# Shaping a nanobody against a phosphopantetheine-binding protein

A methionine on a helix, flanked by leucines and glutamates, marks this site on a phosphopantetheine-binding protein from a Candidatus Rokubacteria bacterium. All structures and binding outcomes here are computed predictions, not laboratory measurements.

Target sequence: MNDVSREVYRIVGETLRVPPGELRPDLPIRAIPNAESIKMLTVILKVEKQFDVEIPDEATFGIETVGQFDELVQMLAAERAAANAR

Starting nanobody: QVQLVESGGGLVQAGGSLRLSCAASGISLSDAPAAWYRQDPGKQRALVARIVNEDSTDYDDSVKGRFTISRDNAKNTVHLQMNSLKPEDTAVYYCNAFDRDLMRLYWGQGTQVTVSS

This is the structural model for those sequences.
Amino acid sequence: MNDVSREVYRIVGETLRVPPGELRPDLPIRAIPNAESIKMLTVILKVEKQFDVEIPDEATFGIETVGQFDELVQMLAAERAAANAR
Amino acid sequence: QVQLVESGGGLVQAGGSLRLSCAASGISLSDAPAAWYRQDPGKQRALVARIVNEDSTDYDDSVKGRFTISRDNAKNTVHLQMNSLKPEDTAVYYCNAFDRDLMRLYWGQGTQVTVSS
Repeated sequence: MNDVSREVYRIVGETLRVPPGELRPDLPIRAIPNAESIKMLTVILKVEKQFDVEIPDEATFGIETVGQFDELVQMLAAERAAANAR
Repeated sequence: QVQLVESGGGLVQAGGSLRLSCAASGISLSDAPAAWYRQDPGKQRALVARIVNEDSTDYDDSVKGRFTISRDNAKNTVHLQMNSLKPEDTAVYYCNAFDRDLMRLYWGQGTQVTVSS
């Protein structure tokens, strides 16, 4: 697990209060009891701040699991890193 | 609609080479970041190689010096040249590509790579 994924899972688990043993890539976000819109907005804002990225609402429409969210953040973080290096 | 189709997988002996191809339709790969991931059973897909642009590539430490990601804009494809293959490289390999306009990450169906000892 790379550093970006480690931080994404930490933010999700802490913000949505997911026990470490239940926080798996295939975990459906809708199965998380605390994944209400306000709590999910908090997750998104923390990720945006941590990686200096923007995650607009349309980016989340096709995301069903924690693993899919992590994969999107990995790509956004890579784009940000490439932009900063230029 | 966007489709990514992987090809080039198969059975190869340790020390051999394979070249994976990811052909895209519905999205231009010339401007899109793309990557190759591998999946082991029961785990999230893990990054193998990523190309954001010609000057920005990332590789997993286990494949550095052996694998090379590249883009062929004329054919709208992304490739993974896999050299010095090891049995540990056995996995299903997926390509993805990021459509910046739609903020959507697209995935292919996967291609099996099997490296025998």

Numbering is sequential along each chain and follows no antibody scheme. Each trial mutates the incumbent, the best design so far, in its binding loops: CDR1, CDR2 or CDR3.

## Trial 1: N96Y

The binder's Asn96, in CDR3, only grazes target Met75. What does a large aromatic tyrosine do here?

Result: The variant is predicted to bind far worse. No reliable pose emerges, though one possibility is that the ring lacks room.

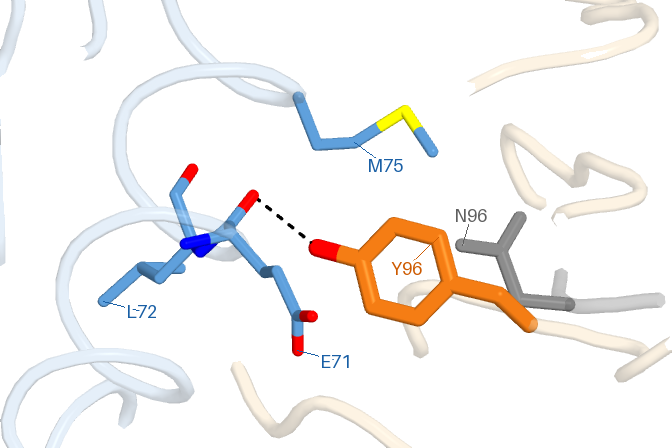
N96Y is shown with the old side chain gray, the new one orange, and target Glu71, Leu72 and Met75 blue. Dashes in these pictures mark polar contacts in a single prediction; the discussion ignores those that don't recur across predictions.

## Trial 2: N96S

What if the same Asn96, at the edge of target Met75, shrinks to a polar serine?

Result: The predicted effect is strongly negative. Serine still grazes Met75, but binder Tyr37 loses its hydrogen bond to target Gln74. Asparagine may help position the surrounding binding surface.

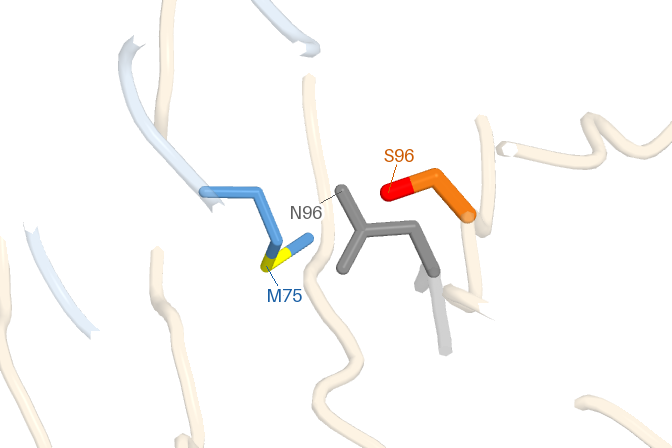
N96S appears beside target Met75.

## Trial 3: L105S

Binder Leu105, in CDR3, rests against target Glu71 and Met75. How does serine fare in its place?

Result: The mutation is predicted to be highly damaging. The complex cannot be placed with confidence, plausibly because serine offers Met75 little nonpolar surface.

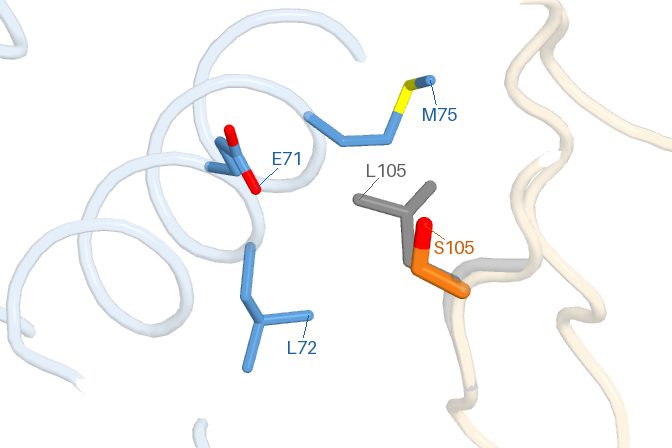
L105S is overlaid on the incumbent's pose near target Glu71, Leu72 and Met75.

## Trial 4: S56L

In the binder's CDR2, Ser56 just brushes target Ala82. What happens with a longer, hydrophobic leucine?

Result: This is predicted to impair binding severely. No dependable pose remains, and the faint original contact does not explain the loss.

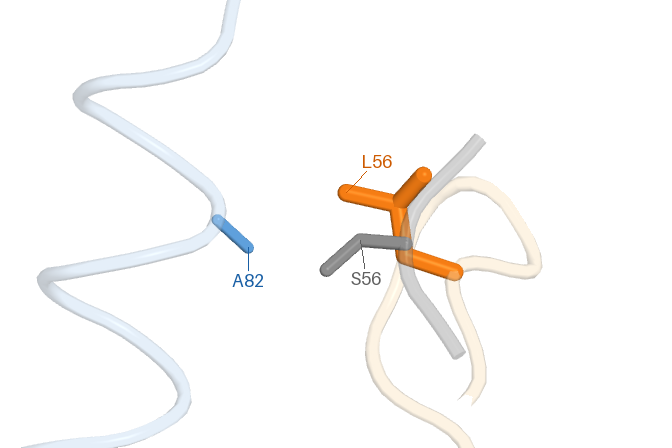
S56L is drawn with target Ala82.

## Trial 5: L102D and M103R

In CDR3, binder Leu102 hardly reaches target Glu58, while binder Met103 lies against target Pro56 and Ala59. What follows when both become charged?

Result: The pair is predicted to improve binding and is carried forward. Asp102 still only grazes Glu58. Arg103 forms a salt bridge with target Glu54, contacts Pro56 and Glu58, and shares a backbone hydrogen bond with Ala59.

Nearby, binder Arg104 gains target Glu58, binder Leu105 trades target Glu71 for Leu72, and binder Phe98 leaves target Met75 and Glu79. A positive side chain probably suits this acidic patch, but neither mutation can be credited alone.

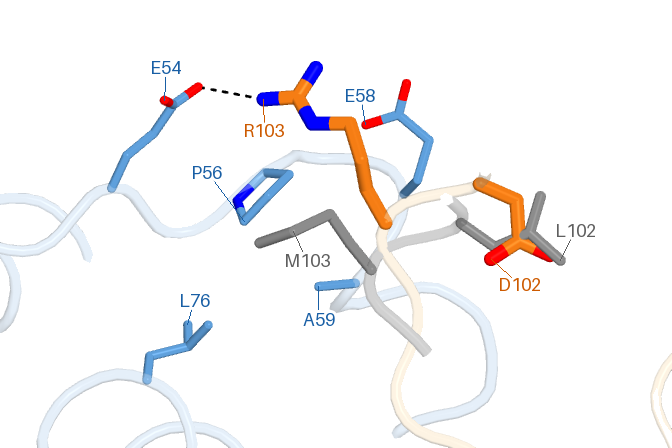
M103R and L102D appear among target Glu54, Pro56, Glu58, Ala59 and Leu76.

## Trial 6: V52W

Binder Val52, in CDR2, nestles against target Ala78, Glu79 and Ala82. How does tryptophan compare?

Result: It is predicted to destabilize the complex greatly. The pose becomes uncertain, perhaps because the bulky ring cannot fit so close to the helix.

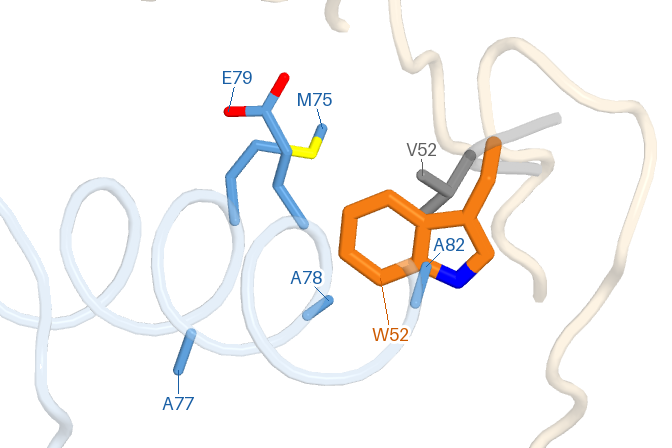
V52W is overlaid on the incumbent's pose near target Met75, Ala78, Glu79 and Ala82.

## Trial 7: P33A

Pro33, in the binder's CDR1, touches target Met75 and Glu79. What does swapping its ring for alanine's methyl group do?

Result: The mutation is predicted to be tolerated, with no clear gain, so the incumbent stays. Ala33 keeps Met75 but loses Glu79, while binder Phe98 regains Met75. The ring itself seems dispensable.

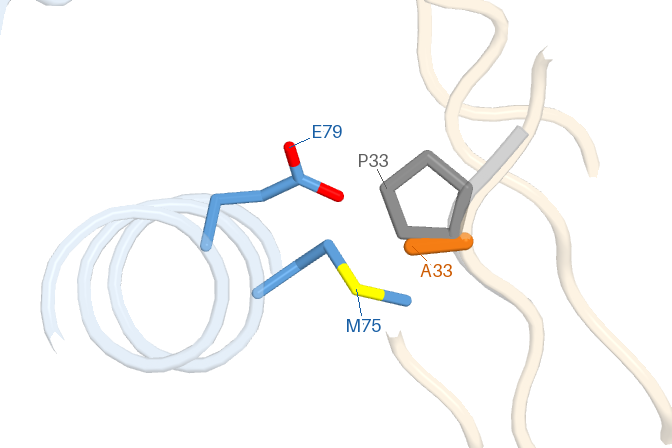
P33A is shown with target Met75 and Glu79.

## Trial 8: A34H and R50S

Binder Ala34, in CDR1, skims target Met75, and binder Arg50, in CDR2, leans on target Met75 and Ala78. What if the first grows while the second shrinks?

Result: The variant is predicted to bind much worse, with no trustworthy pose. Crowding by histidine or loss of arginine's long side chain could be responsible.

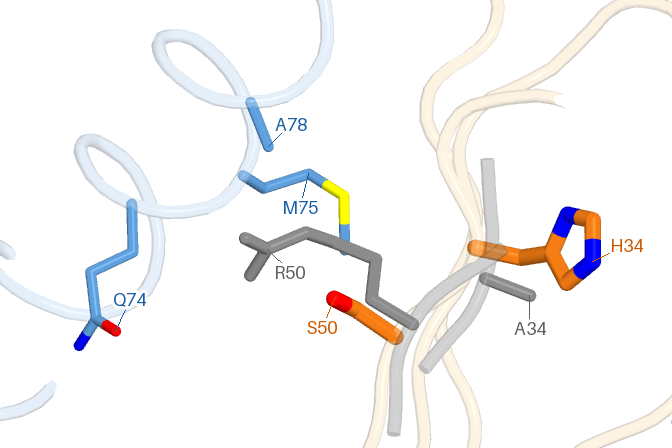
R50S and A34H appear near target Gln74, Met75 and Ala78.

## Trial 9: N96S and L105Q

In the binder's CDR3, Asn96 grazes target Met75, and Leu105 now covers target Leu72 and Met75. How do serine and glutamine perform together?

Result: The predicted effect is sharply negative, and the pose is unresolved. N96S is already damaging in the starting design, so the polar glutamine's share is unknown.

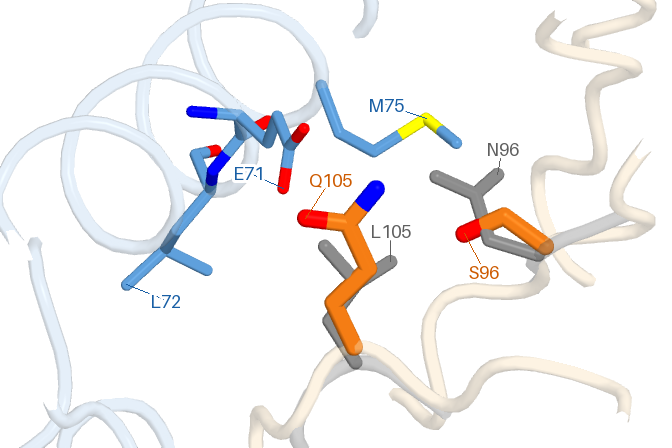
L105Q and N96S are overlaid on the incumbent's pose by target Glu71, Leu72 and Met75.

## Trial 10: N96A

What happens when binder Asn96, still only brushing target Met75, gives up its amide for alanine?

Result: This is predicted to be very damaging and yields no reliable pose. Larger and smaller replacements all fare badly, suggesting a structural role at the base of CDR3 that the target contacts do not reveal.

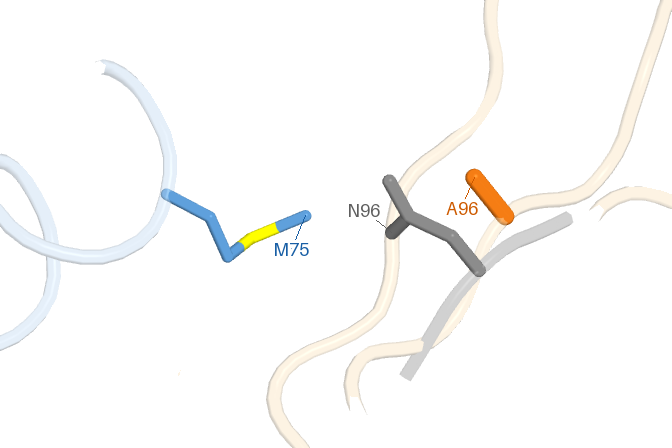
N96A is drawn beside target Met75.

## Trial 11: R104K

Binder Arg104, in CDR3, lies against target Glu58. How does lysine, which is also positive, compare?

Result: Lysine is predicted to impair binding greatly, leaving the pose uncertain. Charge alone seems insufficient, and arginine's reach or flat guanidinium group may matter.

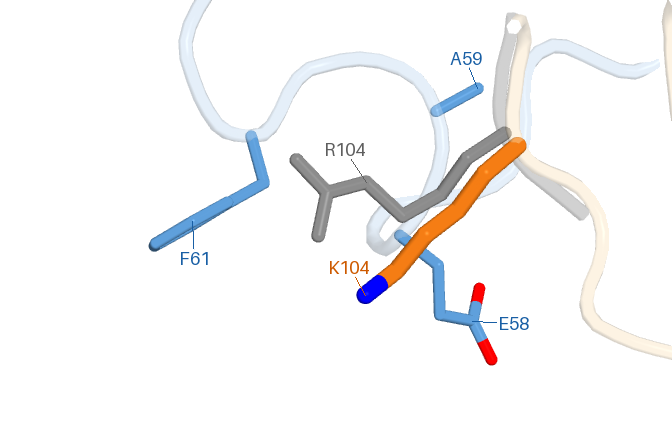
R104K appears with target Glu58, Ala59 and Phe61.

## Trial 12: F98L

Binder Phe98, in CDR3, currently contacts target Leu76. What does a smaller, branched leucine change?

Result: The mutation is predicted to be advantageous and joins the incumbent. Leu98 reaches both Met75 and Leu76, suggesting a better fit to this nonpolar stretch of the target.

Binder Arg45 adds packing against target Glu71, and binder Asp102 settles against target Glu58 despite their like charges. Binder Tyr37 loses its hydrogen bond to target Gln74. Binder Arg103 gives up its bonds to target Glu54 and Ala59 and now pairs with Glu79.

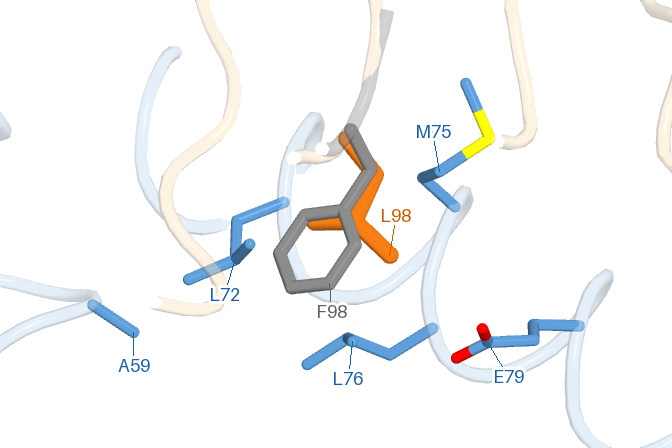
F98L is shown among target Ala59, Leu72, Met75, Leu76 and Glu79.

## Trial 13: S56W and R103F

Binder Ser56 skims target Ala82, while binder Arg103 touches target Pro56 and forms a salt bridge with Glu79. What if both turn aromatic?

Result: The pair is predicted to destabilize the complex severely. Trp56 rests on Ala82 and Phe103 on Pro56 and Ala59, but the salt bridge disappears. Binder Leu98 also leaves target Leu76, and binder Asp102 leaves target Glu58. The new packing apparently cannot compensate, though either mutation could drive the loss.

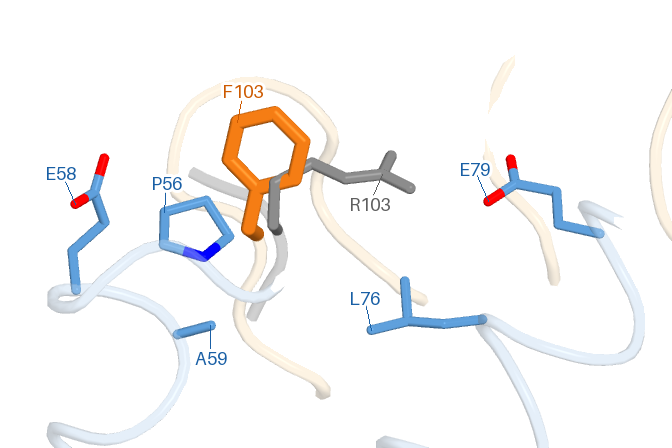
R103F appears near target Pro56, Glu58, Ala59, Leu76 and Glu79.

## Trial 14: A34L and R103I

Binder Ala34 grazes target Met75, and binder Arg103 spans target Pro56 and Glu79. How do branched hydrophobic residues fare at both positions?

Result: The variant is predicted to bind worse. Leu34 still hardly meets Met75, and Ile103 contacts target Pro56, Ala59 and Leu76 without a salt bridge. Binder Pro33, Arg45 and Val52 lose packing on target Glu79, Glu71 and Ala82, respectively. The missing charge may contribute, but its effect is not isolated.

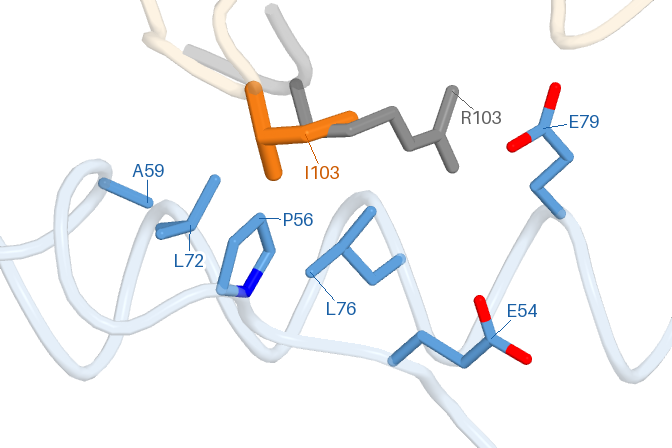
R103I is drawn with target residues including Pro56, Ala59, Leu76 and Glu79.

## Trial 15: L98F and R103D

Binder Leu98 covers target Met75 and Leu76, while binder Arg103 engages target Pro56 and Glu79. What follows from restoring phenylalanine and reversing the charge?

Result: The predicted effect is negative. Phe98 touches target Ala59, Leu72 and Leu76 but leaves Met75. Asp103 keeps Pro56 and makes a backbone hydrogen bond with Ala59, yet loses the salt bridge and sits near negative Glu58. Binder Arg104 gains target Phe61, while binder Asp102 leaves Glu58. Repulsion and the undoing of F98L may both contribute.

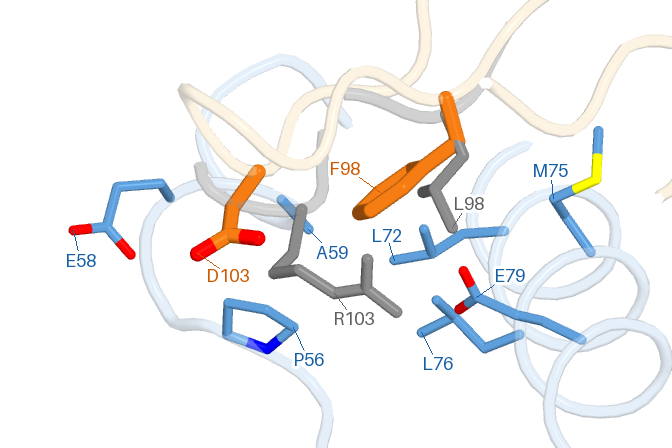
L98F and R103D appear among target residues including Glu58, Ala59, Met75 and Leu76.

## Trial 16: R50L

Binder Arg50 lies along target Met75 and Ala78. What does an uncharged leucine do there?

Result: It is predicted to impair binding. Leu50 keeps both contacts. Binder Ala35 gains Met75 as binder Pro33 loses it, binder Tyr37 again bonds to target Gln74, and binder Arg104 reaches target Phe61. These contacts do not explain the decline.

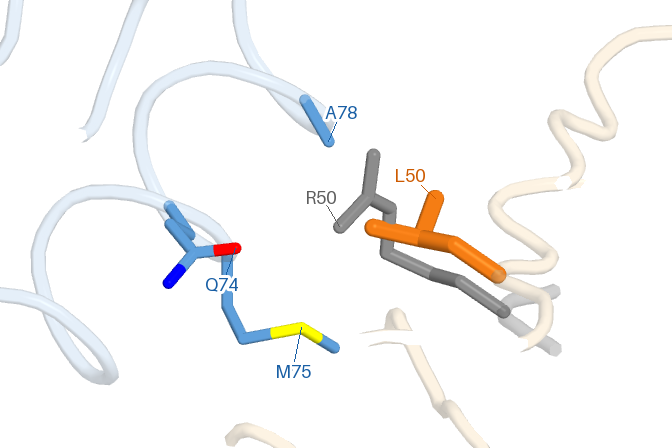
R50L is shown beside target Gln74, Met75 and Ala78.

## Trial 17: P33R and R104N

Binder Pro33 meets target Met75 and Glu79, and binder Arg104 rests on target Glu58 and Ala59. What if CDR1 gains an arginine while CDR3 loses one?

Result: The combination is predicted to be highly damaging, with no dependable pose. Losing Arg104 is a plausible cause given the lysine trial, though Arg33 might also crowd the helix.

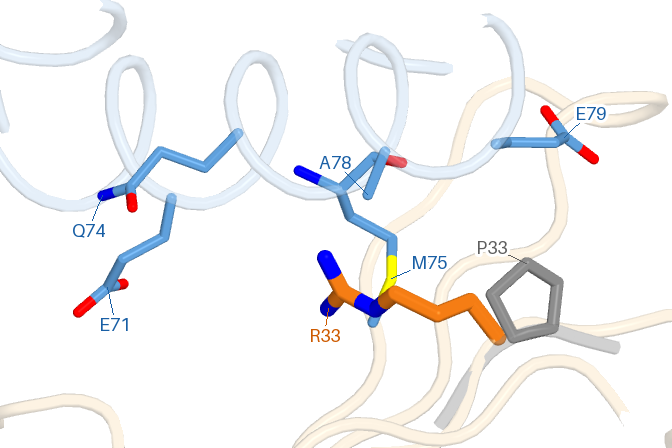
P33R is overlaid on the incumbent's pose near target Gln74, Met75, Ala78 and Glu79.

## Trial 18: R50W

How does a broad tryptophan ring compare with binder Arg50 against target Met75 and Ala78?

Result: The variant is predicted to bind far worse and cannot be placed reliably. Together with the leucine trial, this suggests that hydrophobic bulk cannot replace arginine's charge or flexible length.

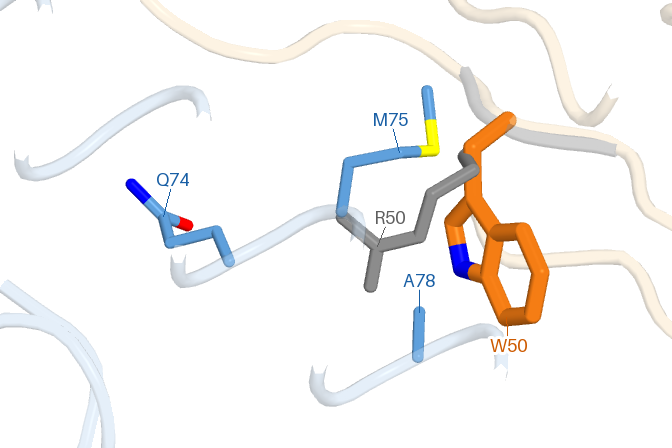
R50W is drawn with target Gln74, Met75 and Ala78.

## Trial 19: P33A and D102I

Binder Pro33 touches target Met75 and Glu79, while binder Asp102 presses against the similarly charged target Glu58. What do alanine and isoleucine change?

Result: The predicted effect is about neutral, and the incumbent stays. Ala33 keeps only Met75. Ile102 contacts Glu58 without like-charge repulsion and adds a backbone hydrogen bond to target Ala59. However, binder Arg104 leaves Glu58 and Ala59, and binder Val52 leaves target Ala82, so gains and losses may cancel.

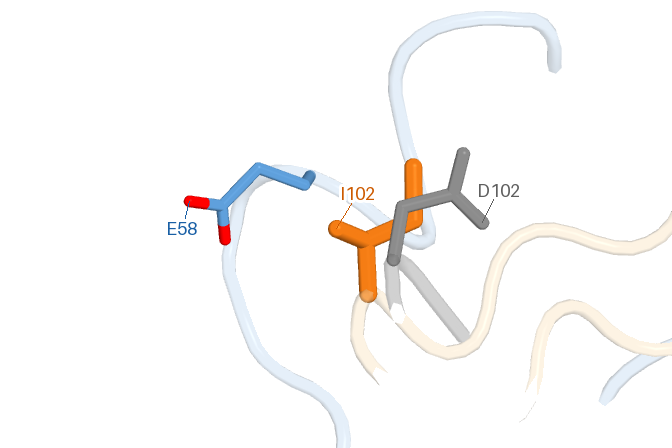
D102I appears beside target Glu58.

## The design with F98L, L102D and M103R

The best design overall comes from trial 12. It is predicted to bind far better than the start, with a confidently modelled interface.

Final sequence: QVQLVESGGGLVQAGGSLRLSCAASGISLSDAPAAWYRQDPGKQRALVARIVNEDSTDYDDSVKGRFTISRDNAKNTVHLQMNSLKPEDTAVYYCNALDRDDRRLYWGQGTQVTVSS

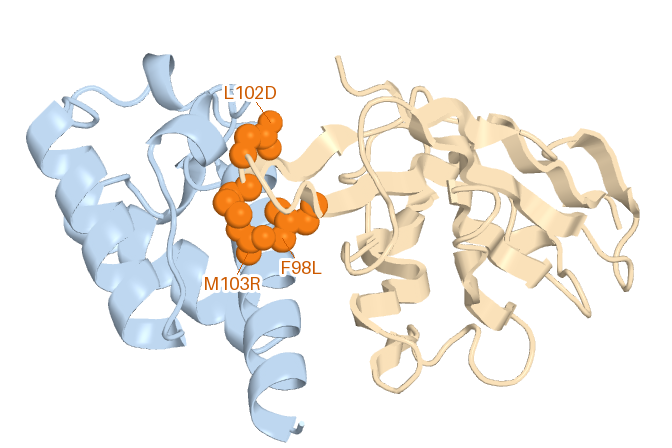
The whole final complex shows the target in pale blue, the binder in pale orange, and the F98L, L102D and M103R side chains as orange spheres.

## What does this target want from a binder?

The predictions favor modestly sized nonpolar side chains along the target's Met75 helix. Binder Leu98 covers Met75 and Leu76, binder Leu105 covers Glu71, Leu72 and Met75, and binder Val52 meets Ala78, Glu79 and Ala82. Proline or alanine serves at binder position 33.

Around that core, they favor the binder's arginines: Arg103 paired with target Glu79, Arg104 against target Glu58 and Ala59, and Arg50 along target Met75 and Ala78. Framework Arg45 and Trp107 meet target Glu71, though neither is varied here. Binder position 102 appears more permissive.

The predictions argue against replacing binder Asn96, putting serine at 105, putting tryptophan at 50 or 52, or exchanging Arg104 even for lysine. Variants that enlarge binder Ala34 or Ser56, or remove Arg103, are also predicted to bind worse, although most of that evidence comes from paired mutations.